Q: The target is glutaredoxin-2, mitochondrial-like isoform X1, from Styela clava: MDTVLMDSGLGFSIKMDKIEQFVNKEIKDNPVVVFSKSWCGYSGMAKTAFKDIGVKPKVIELDKIDDGAKIQQYLAKITGGNTVPRVFVHGKFIGGGSETRSMAKSGKLLELINKGA

The starting minibinder is: SDFEEAFYYEDLYLEQNNLSNAEFEQFIDDVEDNFRDIFREFGASPEDRRMFRERIRRLRRRLR

Computed backbone of the complex, before any changes:
């Protein structure tokens, strides 16, 4: 029992690799994180939504880093979708570009950011 | 509109990066794949789908 659980735990630890540790740390350490690709129009929309409310997010451009595809795969696992942008506020996935813009226009986005503060 | 803003940022990327034909084809494929996944994850009206198809068609016309 313990050996099997330890092996399963070790298997889990192997899958909780550098990629997963990086993403989880960024989401926890930064009030707002945008996982983005530089070519993506909806990613640009999300960035502008934050600019319009006076907030500077942590932006991670997946097309500019070697591990971007692996990061995107992990993001799909934890958020349920493979699209960019993937936007997090206080560790919680809030949606993509359209959702972020809608929440910014309604004032809800700033409320979410300030509520966690 | 959200479409117009998204397309604006795509066009800005294209202006700033001066892509080769091969790179531009890859850009279009990447954008189209992301749109398909966006529609699957978040839904899309028939008008949304039509506007994205027309956008992709316009981009592909520039491939020669």
């Amino acid at each position: 029992m313990d050996t099997v659980l330890m092996d399963s735990g070790l298997g889990f630890s192997i899958k909780m690799d550098k990629i997963e540790q990086f993403v989880n740390k960024e989401i926890k350490d930064n009030p707002v994180v945008v996982f983005s690709k530089s070519w993506c129009g909806y990613s640009g929309m999300a960035k502008t939504a934050f600019k319009d409310i006076g907030v500077k997010p942590k932006v991670i451009e997946l097309d500019k880093i070697d591990d971007g595809a692996k990061i995107q795969q992990y993001l799909a696992k934890i958020t349920g979708g493979n699209t960019v942008p993937r936007v997090f506020v206080h560790g919680k996935f809030i949606g993509g570009g359209s959702e972020t813009r809608s929440m910014a226009k309604s004032g809800k986005l700033l409320e979410l950011i300030n509520k966690g503060a | 509109s959200d479409f117009e803003e998204a397309f604006y940022y795509e066009d800005l990327y294209l202006e700033q990066n001066n892509l080769s034909n091969a790179e531009f084809e890859q850009f279009i494929d990447d954008v189209e794949d992301n749109f398909r996944d966006i529609f699957r994850e978040f839904g899309a009206s028939p008008e949304d789908r039509r506007m994205f198809r027309e956008r992709i068609r316009r981009l592909r016309r520039r491939l020669r």

A: Every structure and binding effect described here is computed, not measured.

Q: Should I expect E41K in the binder to boost binding?

A: No, expect a decline. Binder E41, on helix 2, hydrogen-bonds to target T83 and forms a salt bridge with R86. Lysine loses both and only grazes the target's G80–N82 loop, perhaps repelled by R86. The starting design remains the incumbent.

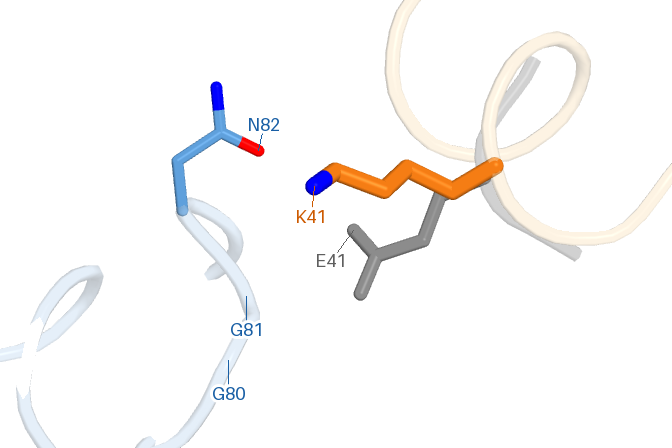
E41K near target G80, G81 and N82, with the old binder overlaid on the new pose (old side chain gray, new orange, target blue). In every panel, a dashed line is a polar contact in that particular model; only those that persist from model to model count as bonds in the text.

Q: Consider E10D with F52A. Does the pair raise, lower, or preserve binding?

A: It lowers predicted binding sharply, leaving no reliable pose, and is dropped. Binder E10 only brushes target W39 and G41, and F52, on helix 3, has no steady target contact, so the contacts offer little explanation.

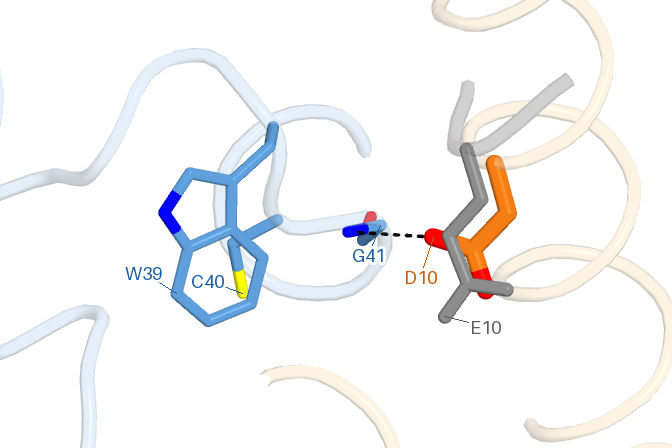
E10D beside target W39, C40 and G41.

Q: Is the variant with E10F, Y13L, F27L and D37H predicted to be the better binder?

A: No, predicted far worse, with no dependable pose. Binder Y13 and F27 both lie against target W39 in the incumbent. Removing their rings may matter, but no substitution is isolated.

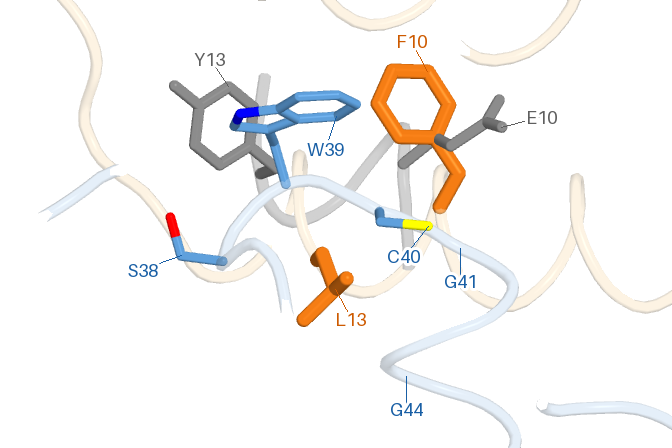
Y13L and E10F near target S38, W39 and G41.

Q: Should I expect A6M to boost binding?

A: No, expect about the same. Methionine rests against target G41 and Y42 just as alanine does, and binder E41 gains contact with T83 to no clear benefit. Alanine stays.

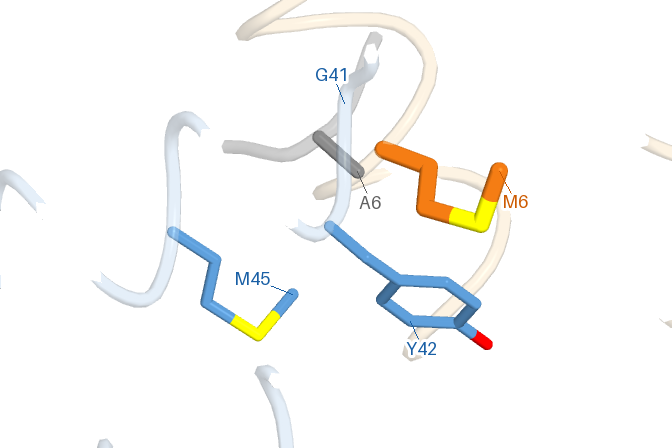
A6M beside target G41, Y42 and M45.

Q: Consider F35H with I38V. What happens to binding?

A: It is predicted to rise, making this the incumbent. Histidine keeps phenylalanine's contact with target Y42 and adds a hydrogen bond to it, while the smaller valine still reaches target Y42 and T83. Either substitution could be responsible.

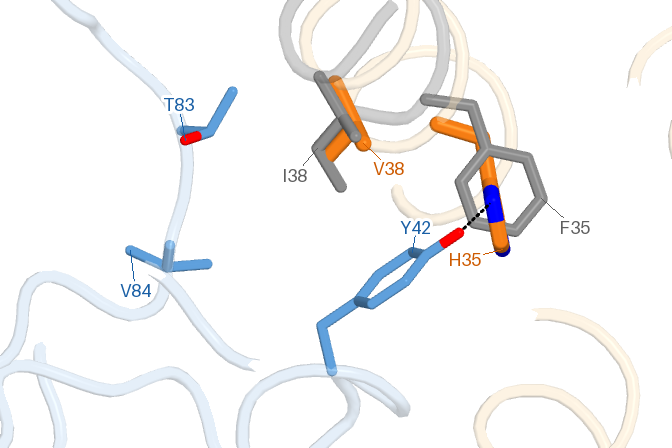
I38V and F35H around target Y42, T83 and V84.

Q: Is the variant with Q16E, N34S, F42Y and D48E predicted to bind better?

A: Yes, predicted better, and all four carry forward. The new hydroxyl of binder Y42 hydrogen-bonds to target E99, which phenylalanine could only lean against. Serine keeps contact with target W39 but loses asparagine's bond to the V84 backbone, and binder E41 settles against G81 and T83. Positions 16 and 48 make no steady target contact. The E99 bond is a plausible contributor, though it is not isolated.

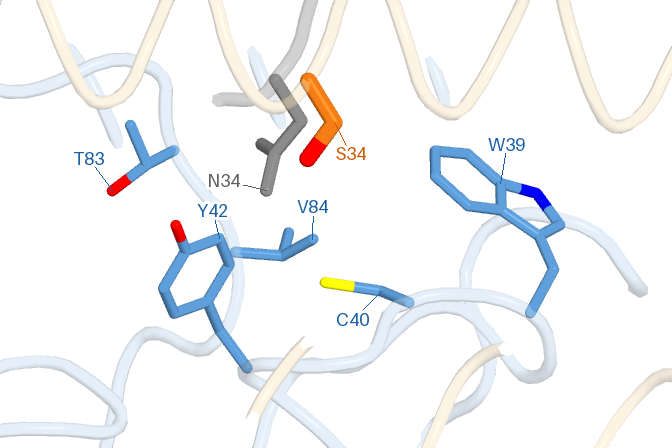
N34S near target W39, C40 and V84.

Q: Should I expect F3I to boost binding?

A: Yes, a boost is likely, and this becomes the incumbent. Phenylalanine sits against target Y42, whereas isoleucine scarcely reaches it, and binder H35 loses its hydrogen bond to that tyrosine. The contacts do not explain the gain.

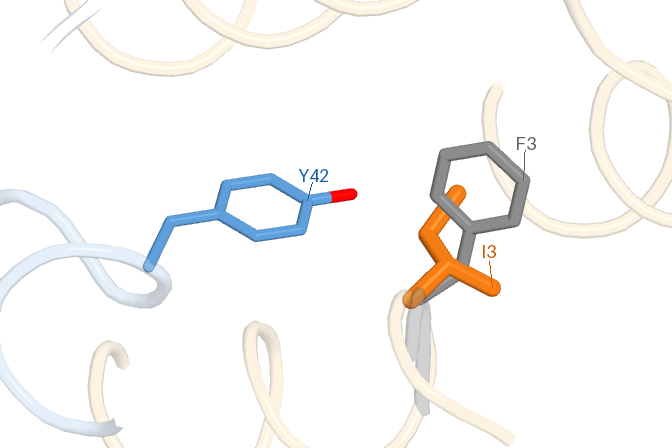
F3I beside target Y42.

Q: Consider Y9I with D37E. Is binding raised, lowered, or preserved?

A: Preserved, by prediction, so the incumbent stands. Isoleucine still covers target G41, G44 and M45 but loses tyrosine's contact and hydrogen bond with T48. Position 37 remains peripheral. Binder E5 loses its salt bridge to target R101, perhaps offset by new contacts from binder D2 and H35.

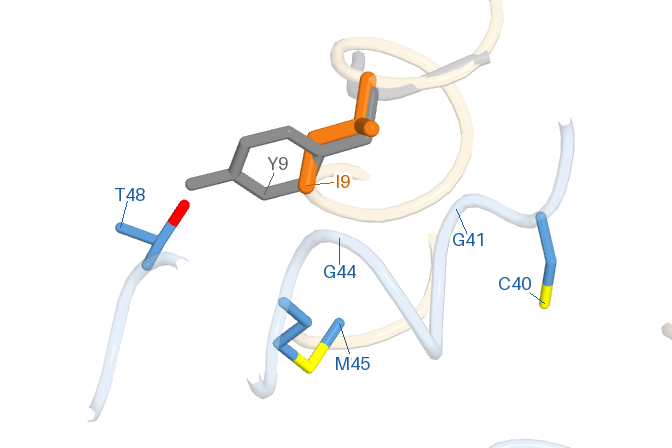
Y9I near target G41, G44, M45 and T48.

Q: Is the variant with E5T, E10I, V31F and E41H predicted to be the better binder?

A: No, predicted much worse, without a trustworthy pose. It removes the acids that pair with target R101 and R86, adds bulk beside W39 and replaces binder E10, so blame cannot be assigned.

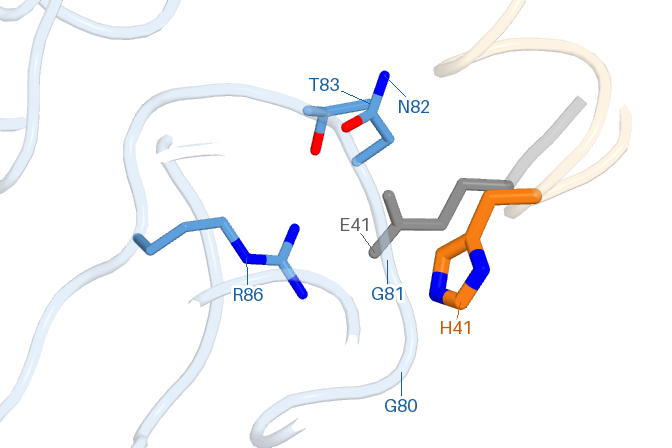
E41H near target G81, T83 and R86, with the variant overlaid on the earlier design's pose.

Q: Should I expect E5D with F27I to boost binding?

A: No, expect little change, and neither is kept. Aspartate retains the salt bridge to target R101 but no longer reaches M45, and binder H35 slips off target Y42. Isoleucine still lies against W39, suggesting position 27 need not be aromatic.

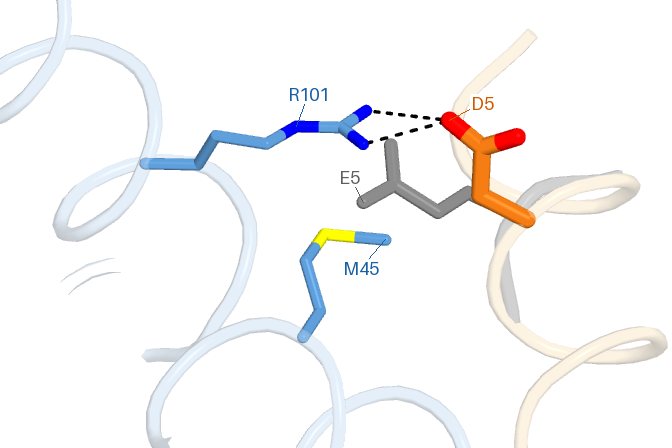
E5D beside target M45 and R101.

Q: Consider F27D. What does it do to binding?

A: It lowers it greatly in the prediction. Aspartate hardly meets target W39, and binder V31 loses contact with that ring too. A short, charged side chain probably cannot cover the tryptophan as phenylalanine or isoleucine can.

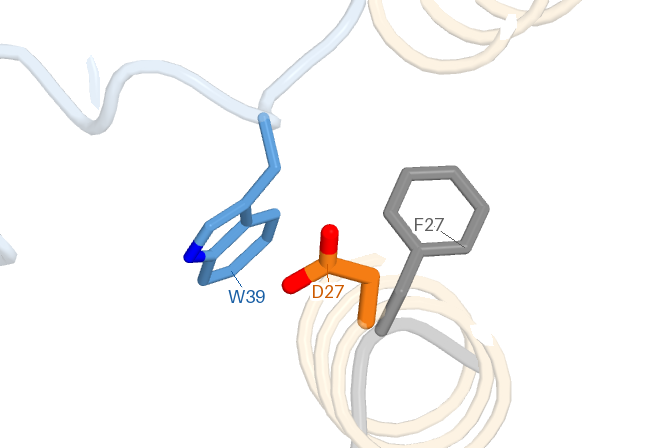
F27D beside target W39.

Q: Is the E41L variant predicted to be the better binder?

A: No, predicted comparable, so glutamate stays. Leucine gives up the bonds to target T83 and R86 but still touches G81, while binder D37 gains contact with N82 and H35 regains its bond to target Y42. The salt bridge seems dispensable, so lysine's earlier decline may reflect its positive charge.

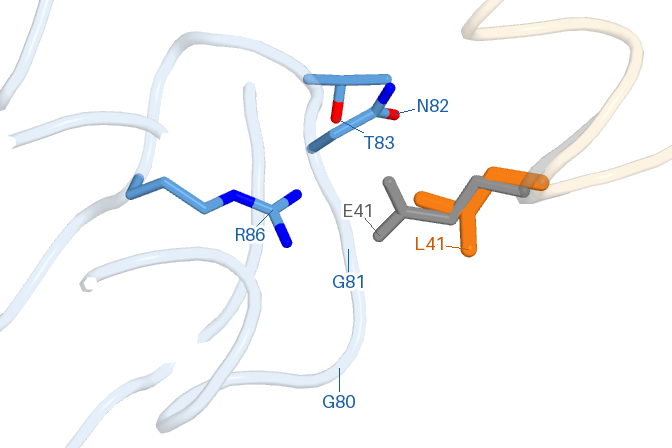
E41L near target G81, T83 and R86.

Q: Should I expect E10I, V31W, S34L and V38F together to boost binding?

A: No, expect a steep decline. Binder I10 meets target G41, W31 spans target W39 and Y42, and L34 adds C40, but binder F38 loses T83 and E41 no longer nestles against G81 and T83. The bulk may crowd the interface, or losing E10 may be the cost.

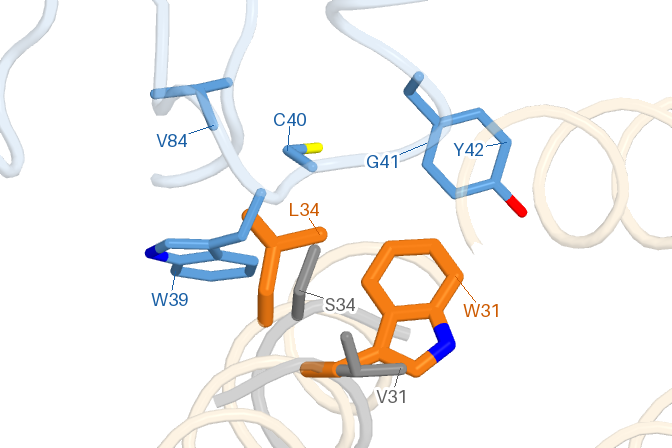
S34L and V31W around target W39, C40 and Y42.

Q: Consider E10L with S34N. Which way does binding go?

A: Far down, according to the prediction. Leucine presses on target G41, and asparagine touches W39 without recovering its V84 bond. Binder D37 gains a bond to N82, while E41 loses G81. Earlier designs tolerate N34, so suspicion falls on E10L.

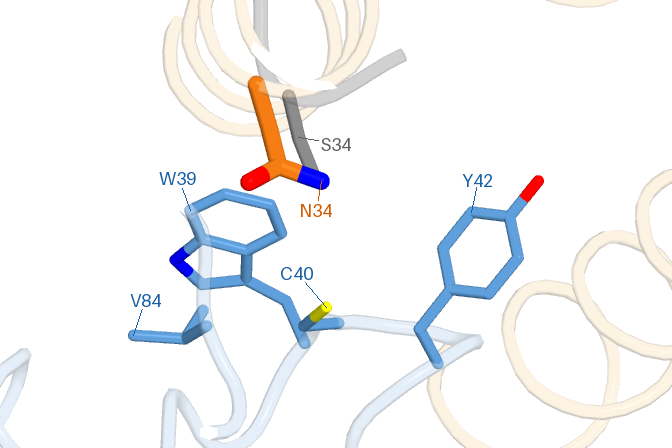
S34N near target W39, C40 and V84.

Q: Is the variant with E10L, Y13F, D30I and Y42M predicted to bind better?

A: No, predicted far worse, and no convincing pose emerges. Methionine cannot reproduce the binder tyrosine's bond to target E99, two neighbours of target W39 change, and binder E10 is again replaced. Any of these could contribute.

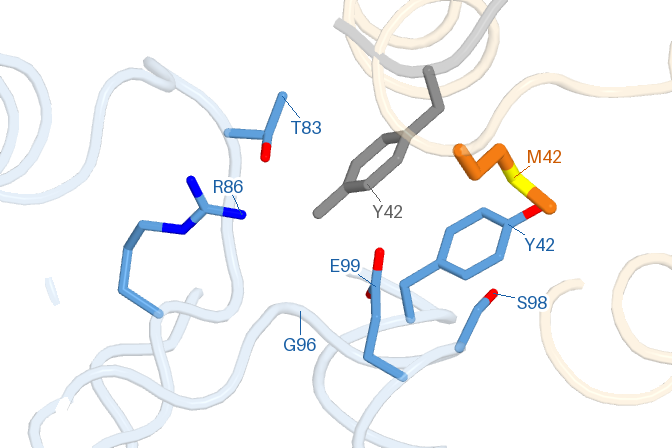
Binder Y42M near target R86, S98 and E99.

Q: Should I expect E25R to boost binding?

A: No, expect essentially no change. Neither side chain at this helix 2 position steadily contacts the target, which may be why the charge reversal is tolerated. It is not kept.

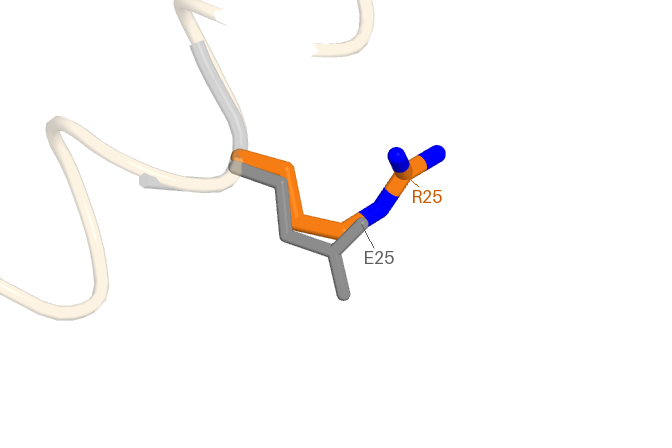
E25R, with no target residue close enough to draw.

Q: Consider D30N with E32R. Does the pair raise, lower, or preserve binding?

A: It preserves predicted binding, and the incumbent holds. Asparagine lies against target W39 as aspartate does, suggesting the charge is unnecessary. Position 32 stays off the interface, and binder H35 regains its bond to target Y42 without evident benefit.

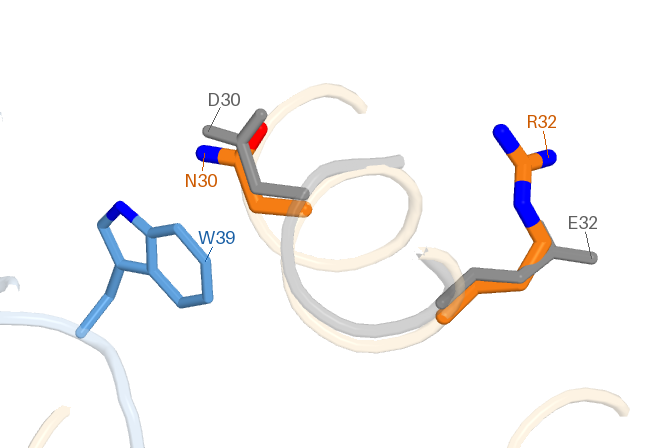
D30N and E32R, with target W39.

Q: Is the Y13I variant predicted to be the better binder?

A: No, predicted worse. Tyrosine covers target S38 and W39, whereas isoleucine reaches only W39, and binder V31 loses its contact there. The broad ring probably helps enclose the tryptophan.

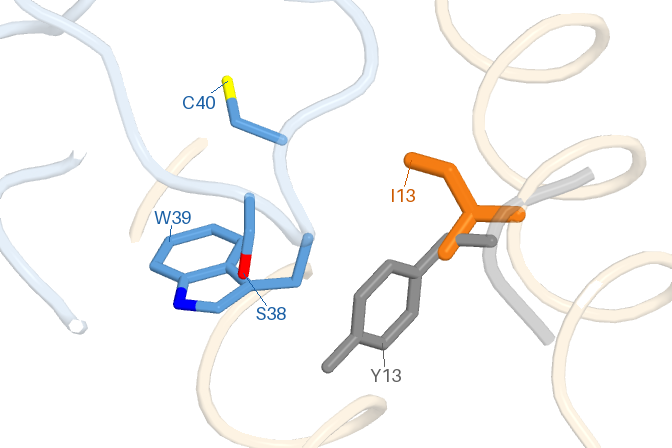
Y13I beside target S38, W39 and C40.

Q: Which design comes out best overall?

A: The one carrying F3I, Q16E, N34S, F35H, I38V, F42Y and D48E, predicted to bind far better than the start, with a confidently modelled interface: SDIEEAFYYEDLYLEENNLSNAEFEQFIDDVEDSHRDVFREYGASPEERRMFRERIRRLRRRLR

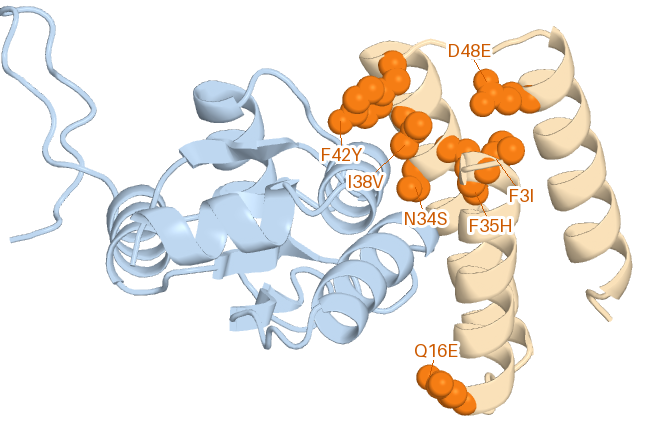
The final complex, with the target pale blue, the binder pale orange and side chains that differ from the start as orange spheres.

Q: What does this target want from a binder?

A: The predictions favor enclosing target W39 with binder positions 13, 27, 30, 31 and 34, using tyrosine at 13 and a hydrophobic side chain at 27. The best design keeps 31, 34 and 38 small and meets target Y42 with A6, H35 and V38, alongside isoleucine rather than phenylalanine at 3. Binder Y9 covers target G41, G44 and M45, though isoleucine appears workable.

Around this core, the binder's acidic D2 and E5 pair with target R101, its Y42 bonds to E99, and its E41 engages T83 and R86, although leucine serves comparably there.

The predictions argue against lysine at 41, aspartate at 27 and isoleucine at 13, and less directly against enlarging 31, 34 and 38 together. They also favor keeping binder E10: despite its slight contact, every variant replacing it fares far worse, though none changes it alone.